Scientist: The target is a MmcQ/YjbR family DNA-binding protein from Nakamurella: MSRAPAVVMDRVARMCLALPDTTVRPAHGAPAYQIRAKTFATVMDDHHGSGRTELWIKGAPGAQREWVDSGGGKYYVPSYVGPTGWIGAWLDIDVDWPAIGELLVEGYLIQSGRRATERQDPVALLSGILELR

The starting minibinder is: DAEERARRRLEAFLASGEDDEEAAEREVEELSRLLSGSPIGRFFRFARARLGPRELLRSFAELQKARRRAR

This is the structural model for those sequences.
Amino acid sequence: MSRAPAVVMDRVARMCLALPDTTVRPAHGAPAYQIRAKTFATVMDDHHGSGRTELWIKGAPGAQREWVDSGGGKYYVPSYVGPTGWIGAWLDIDVDWPAIGELLVEGYLIQSGRRATERQDPVALLSGILELR
Amino acid sequence: DAEERARRRLEAFLASGEDDEEAAEREVEELSRLLSGSPIGRFFRFARARLGPRELLRSFAELQKARRRAR
Repeated sequence: MSRAPAVVMDRVARMCLALPDTTVRPAHGAPAYQIRAKTFATVMDDHHGSGRTELWIKGAPGAQREWVDSGGGKYYVPSYVGPTGWIGAWLDIDVDWPAIGELLVEGYLIQSGRRATERQDPVALLSGILELR
Repeated sequence: DAEERARRRLEAFLASGEDDEEAAEREVEELSRLLSGSPIGRFFRFARARLGPRELLRSFAELQKARRRAR
């Protein structure tokens, strides 16, 4: 039996909101985590009647294929946003939280804009969000 | 496994006191090779594009500690 959706969605929220200057607002009935008004992650429960809990994250160039091909079914190409390189991750399974942290930091930095990524240490950001409890 | 071998190698490198940038760059190359084909290896390459080699190695050592605790 999968974890309750609220528990995994709360953990994703805490990880996202720990990234500097991240905000959340609803988009199409689901929380969208944004940096400088650009969404880097959204979390969905029971999207289109699926019964699934999902995380969609903005991927770096080439990342979608790598994650999907190596992920053993944990990652997928989401509908609608998949053609633009977004990566889907199932949250209603035994979640690989270190890997989710990697995805979130990358998506955050991709969407943070032209110069913000040059001021952030990706490795330190990931260390920080993995230490949350 | 490859991640643990990478961890041990990096600990030894940092303990050696080596501060030469060429040596650090070679260590980055070796870690990238050891970690290839994994999500953490992909993240290492992502971070490599944004950090100098010495900063990357020091931050990555701290990350590996955090990753072990989070598993």

Colleague: All the structures and binding changes we discuss are computed predictions rather than measurements.

Scientist: The first candidate puts F43D and F46L into the binder. What happens?

Colleague: The pair is expected to hurt badly. Binder F43 originally nestles among the target's E102, V105, E106, P122, V123 and L126, while binder F46 lies against target E106, L109 and P122. The mutant cannot be placed reliably on the target. A negative aspartate probably suits neither the hydrophobic surface nor its glutamates, though the two mutations cannot be judged separately. The starting design remains the template, the best design so far, on which each candidate is built.

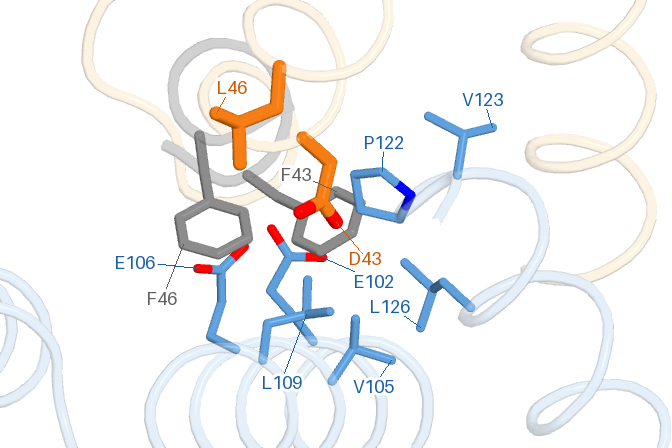
Binder mutations F43D and F46L, with old side chains in gray, new ones in orange, and target residues including V105, E106, P122 and L126 in blue. Here and below, any dashes link polar atoms that lie close in one sampled model; the text goes by what most predictions agree on, which may be fewer bonds.

Scientist: What about E55R, in the binder's fourth helix?

Colleague: That is expected to help. The glutamate has no consistent partner, whereas the arginine just brushes the target's D121. Replacing a negative charge with a positive one near an aspartate may be favorable even without a salt bridge. E55R joins the template.

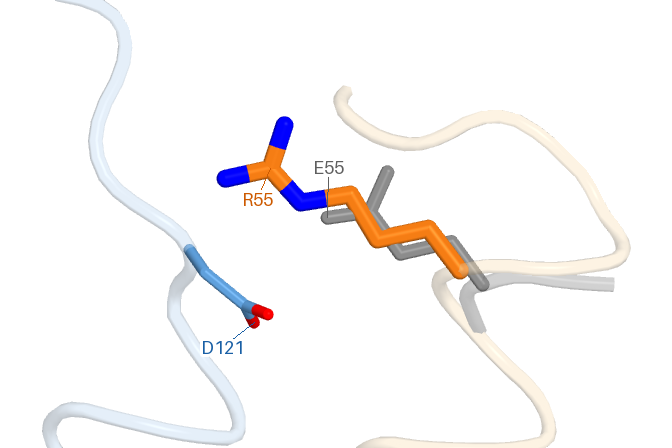
Binder mutation E55R with target D121.

Scientist: And E22A in the second helix, together with A66V in the fourth?

Colleague: Together they are expected to help, and both are carried forward. Binder position 22 has no lasting contact with the target before or after. At binder position 66, alanine touches target S127 and E131, while valine meets L130 and E131. A backbone hydrogen bond between binder L63 and target S127 disappears. Valine's extra hydrophobic reach is a plausible benefit, but neither mutation is tested alone.

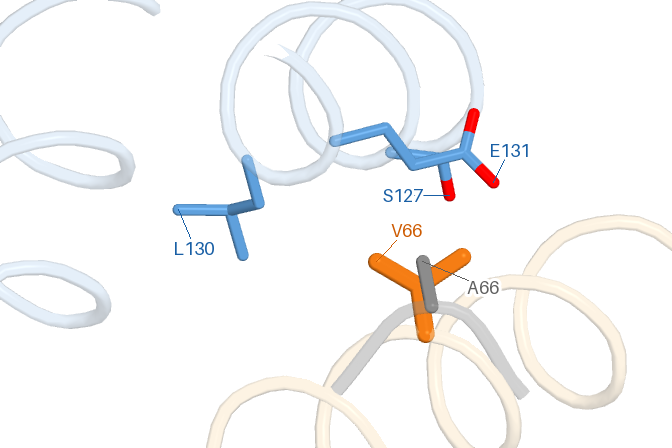
Binder mutation A66V with target S127, L130 and E131.

Scientist: How does F43M fare, in the third helix?

Colleague: It is expected to hurt a great deal. Methionine still reaches the target's E102, V105, P122 and L126, but gives up E106 and V123. Packing is also lost between binder P39 and target W67, binder R42 and target E66, and binder F46 and target A60. The broad, rigid ring seems to seat this helix in a way a flexible chain cannot. The template keeps F43.

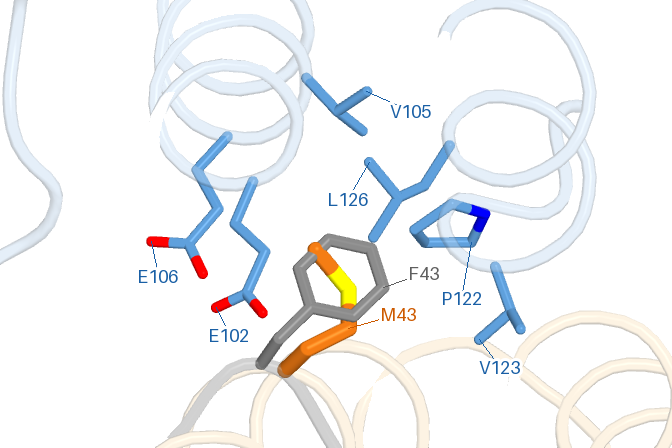
Binder mutation F43M with target E102, V105, E106, P122, V123 and L126.

Scientist: What does L63I do in the fourth helix?

Colleague: This candidate is expected to hurt severely, so leucine stays. Both side chains touch target V123, L126 and S127. Binder F60 loses target V123, while binder R50 and A70 gain target T117 and L130, respectively. Those shifts do not readily explain so large a penalty. Isoleucine branches closer to the backbone, which may disturb the helix or its fit.

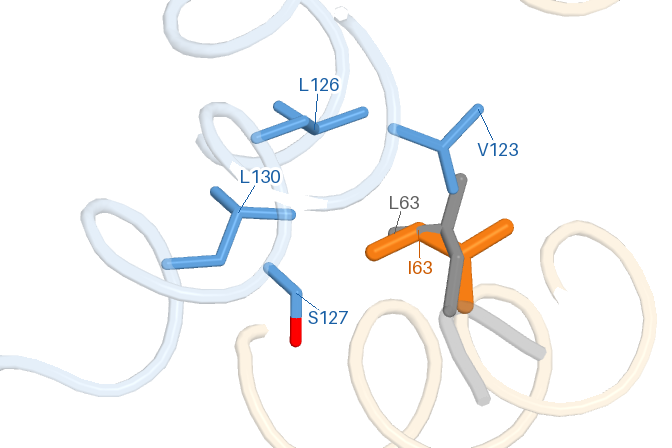
Binder mutation L63I with target V123, L126, S127 and L130.

Scientist: Suppose the third helix takes I40V and F46P.

Colleague: That combination is expected to hurt greatly and is dropped. In the template, binder I40 grazes target E102, and binder F46 covers target A60, E106, L109 and P122. The mutant has no dependable bound arrangement. Proline both removes the aromatic ring and tends to break helices, making it a likely culprit, although the valine could contribute.

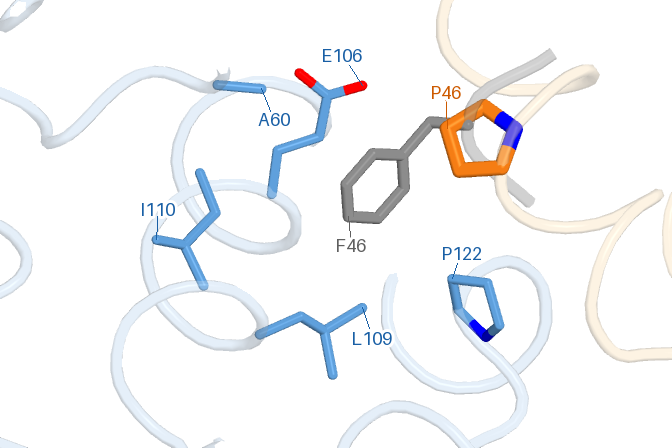
Binder mutation F46P with target A60, E106, L109, I110 and P122.

Scientist: What is the prediction for R67Y, toward the end of the fourth helix?

Colleague: It is expected to make little difference. Arginine forms a salt bridge with target E102. Tyrosine makes a hydrogen bond to that glutamate instead and rests against target P98 and L130. The new contacts may roughly repay the lost charge pairing. The template retains R67.

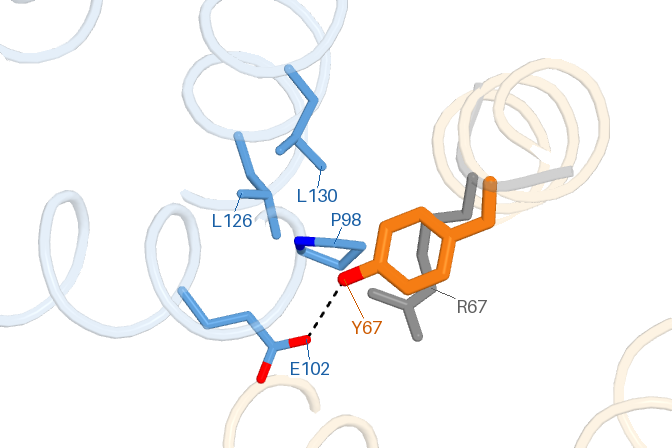
Binder mutation R67Y with target P98, E102, L126 and L130.

Scientist: How about I40M with L51D, in the loop between the third and fourth helices?

Colleague: These are expected to hurt substantially, and neither is kept. Binder position 40 only skims target E102 with either side chain. Binder L51 lies against target D121 and P122, and the aspartate replaces that packing with a negative charge close to D121. Repulsion is a reasonable explanation, even though binder R55 gains closer contact with target D121, but the methionine's share is unknown.

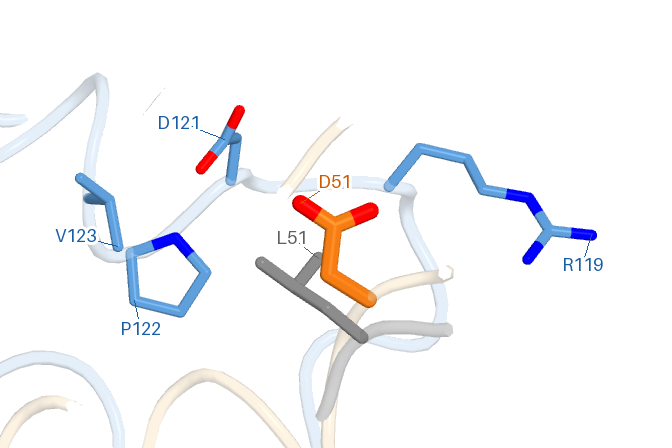
Binder mutation L51D with target R119, D121, P122 and V123.

Scientist: And R42M in the third helix?

Colleague: Binding is expected to stay about the same. The arginine touches target A63 and E66 and forms salt bridges with E66 and E106. Methionine gives up those bridges and settles against target E66 and W67. Contact with the tryptophan may compensate, or the bridges may be worth little in water. R42 stays in the template.

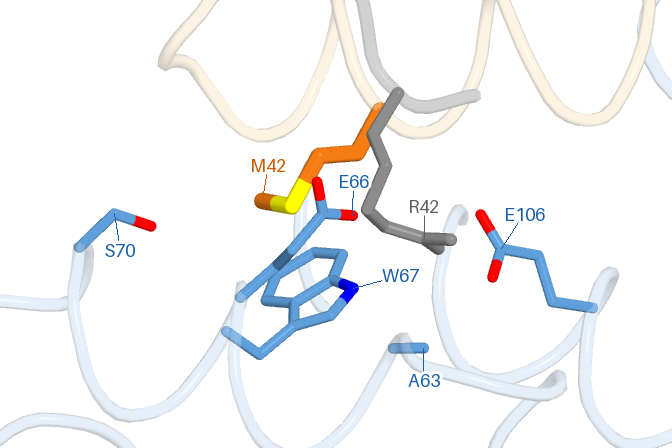
Binder mutation R42M with target A63, E66, W67, S70 and E106.

Scientist: What comes of R69Y, near the binder's C-terminus?

Colleague: It is expected to hurt. Arginine pairs with the target's E131, while tyrosine finds no regular partner. Here a salt bridge goes with nothing in return, which probably accounts for the decline. The template is unchanged.

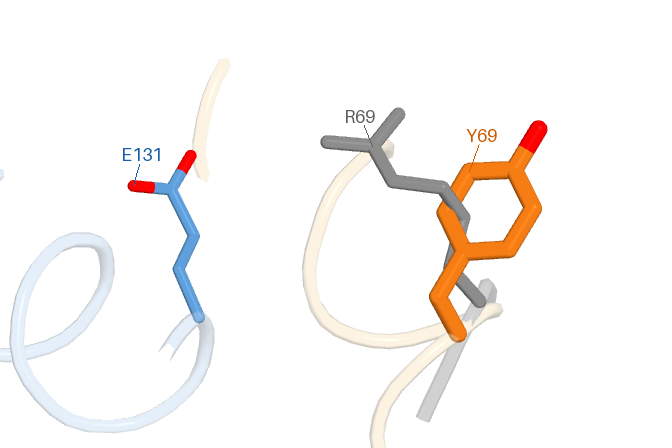
Binder mutation R69Y with target E131.

Scientist: Take S59A and F60M, neighbors in the fourth helix.

Colleague: Jointly they are expected to hurt a lot, so both are discarded. Each position still touches target V123, but alanine lacks the hydroxyl through which binder S59 hydrogen-bonds to target D121. Binder F46 also loses target A60. The penalty could reflect the missing hydrogen bond, the loss of the ring at binder position 60, or both.

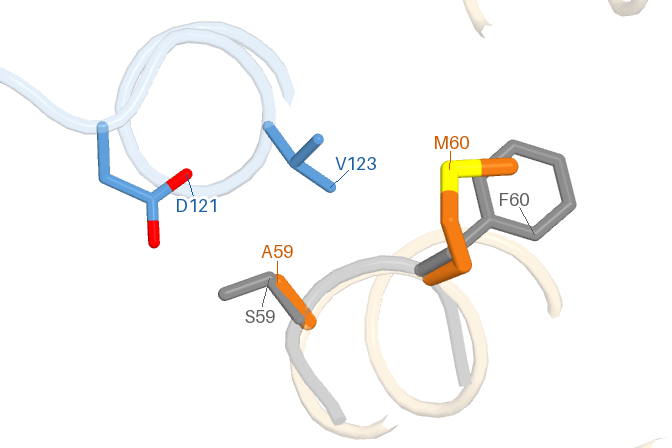
Binder mutations S59A and F60M with target D121 and V123.

Scientist: What about P39T, early in the third helix?

Colleague: This mutation is expected to help. Threonine preserves proline's contact with target W67 and adds a hydrogen bond to target E102, although binder R45 loses its salt bridge to target E66. A small residue with both a methyl and a hydroxyl seems suited to a spot between an aromatic ring and an acid. P39T enters the template.

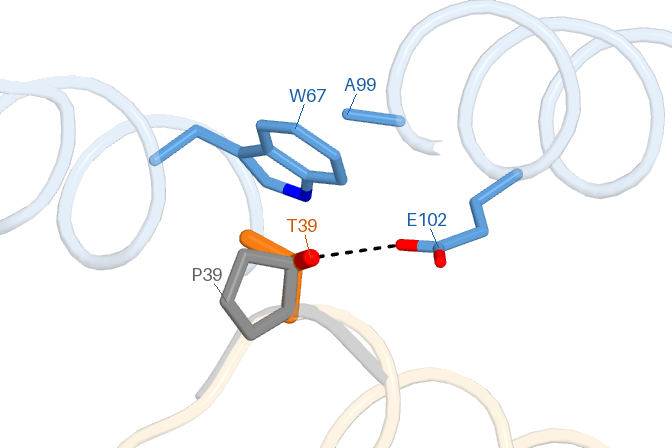
Binder mutation P39T with target W67, A99 and E102.

Scientist: How does a candidate with F46N and L51K compare?

Colleague: It is expected to hurt heavily. Binder F46 spans target A60, E106, L109, I110 and P122, whereas asparagine hardly reaches even P122. At binder position 51, lysine trades leucine's packing against target D121 and P122 for a salt bridge to D121. Binder R42 also loses its packing against target E66. The new charge pair apparently cannot make up for the hydrophobic contact lost across both positions. Neither mutation is kept.

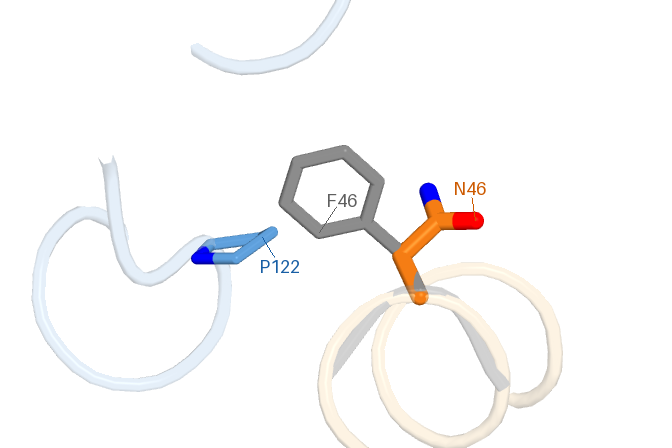
Binder mutation F46N with target P122, the old binder superimposed on the new pose.

Scientist: And I40R by itself?

Colleague: That is expected to hurt, so isoleucine stays. Its glancing contact with target E102 becomes a salt bridge, but binder T39 loses its hydrogen bond to that same glutamate, and binder E62 ends up near the similarly charged target E131. The arginine may be displacing a useful interaction while introducing repulsion elsewhere.

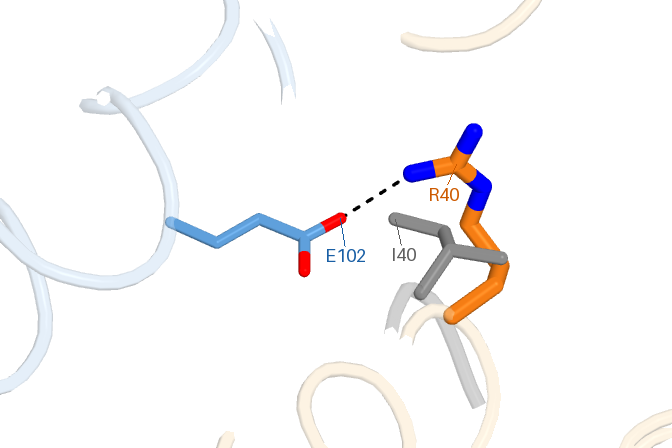
Binder mutation I40R with target E102.

Scientist: What happens with F43L?

Colleague: Leucine is expected to hurt. It retains the target's V105, P122 and L126 but misses E102, E106 and V123. Binder R42 and L51 lose packing against target E66 and P122, respectively. Binder I40 gains a backbone hydrogen bond to target E102, while binder E62 comes unfavorably close to target E131. As with methionine, being hydrophobic seems insufficient without phenylalanine's size and shape. The template keeps F43.

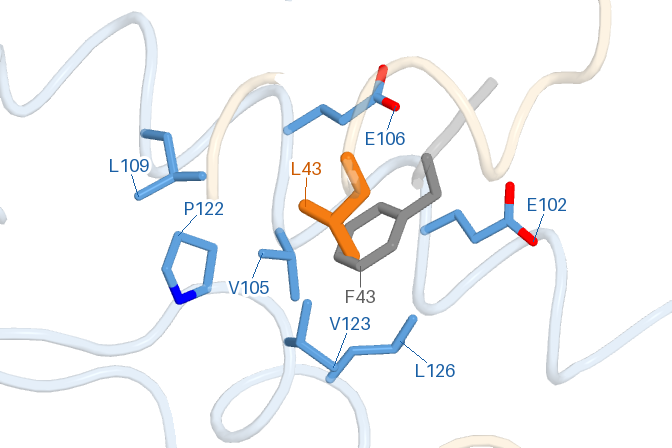
Binder mutation F43L with target E102, V105, E106, L109, P122, V123 and L126.

Scientist: And V66H in the fourth helix?

Colleague: It is expected to hurt, and valine stays. Valine touches target S127, L130 and E131. Histidine loses L130 from that set, and the salt bridge between binder R69 and target E131 disappears. The larger, more polar ring probably suits the target's leucine less well and may disturb the neighboring charge pair.

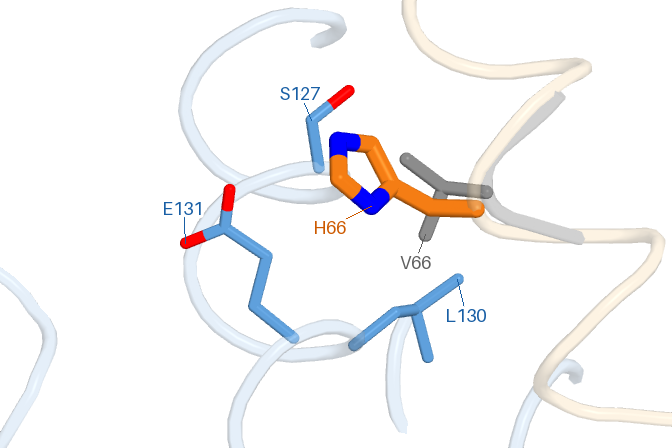
Binder mutation V66H with target S127, L130 and E131.

Scientist: Which design comes out best overall?

Colleague: The template carrying E22A, P39T, E55R and A66V, which together are expected to help greatly relative to the start. Its interface is predicted with confidence, and its sequence is: DAEERARRRLEAFLASGEDDEAAAEREVEELSRLLSGSTIGRFFRFARARLGPRRLLRSFAELQKVRRRAR

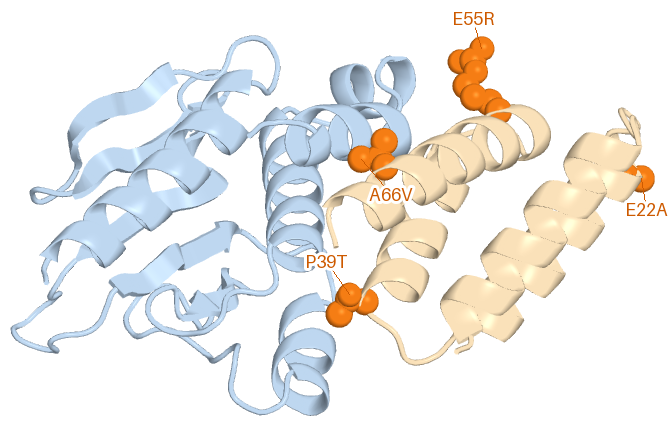
The final complex, with the target in pale blue, the binder in pale orange, and side chains that differ from the start as orange spheres.

Scientist: So what does this target want from a binder?

Colleague: The predictions favor a closely fitted hydrophobic center, supplied by the binder's third and fourth helices and the loop between them, over target V105, L109, P122, V123 and L126. The clearest preferences in the binder are phenylalanine at 43 and leucine at 63. Its aromatic F46 and F60, hydrophobic L51 and hydrogen-bonding S59 also look worth keeping, though that evidence comes from paired mutations.

Around that center, they favor partners for the target's acids: binder T39 for target E102, binder R55 near target D121, and binder R69 for target E131. A compact hydrophobic residue at binder position 66 appears to suit target L130. Binder positions 42 and 67 are more forgiving, accepting methionine and tyrosine, respectively, with new contacts in place of salt bridges.

The predictions argue against negative charges near the target's acids, proline in the middle of a contact helix, and even conservative swaps in the center. They also give no reason to add a salt bridge at the expense of existing packing or hydrogen bonds.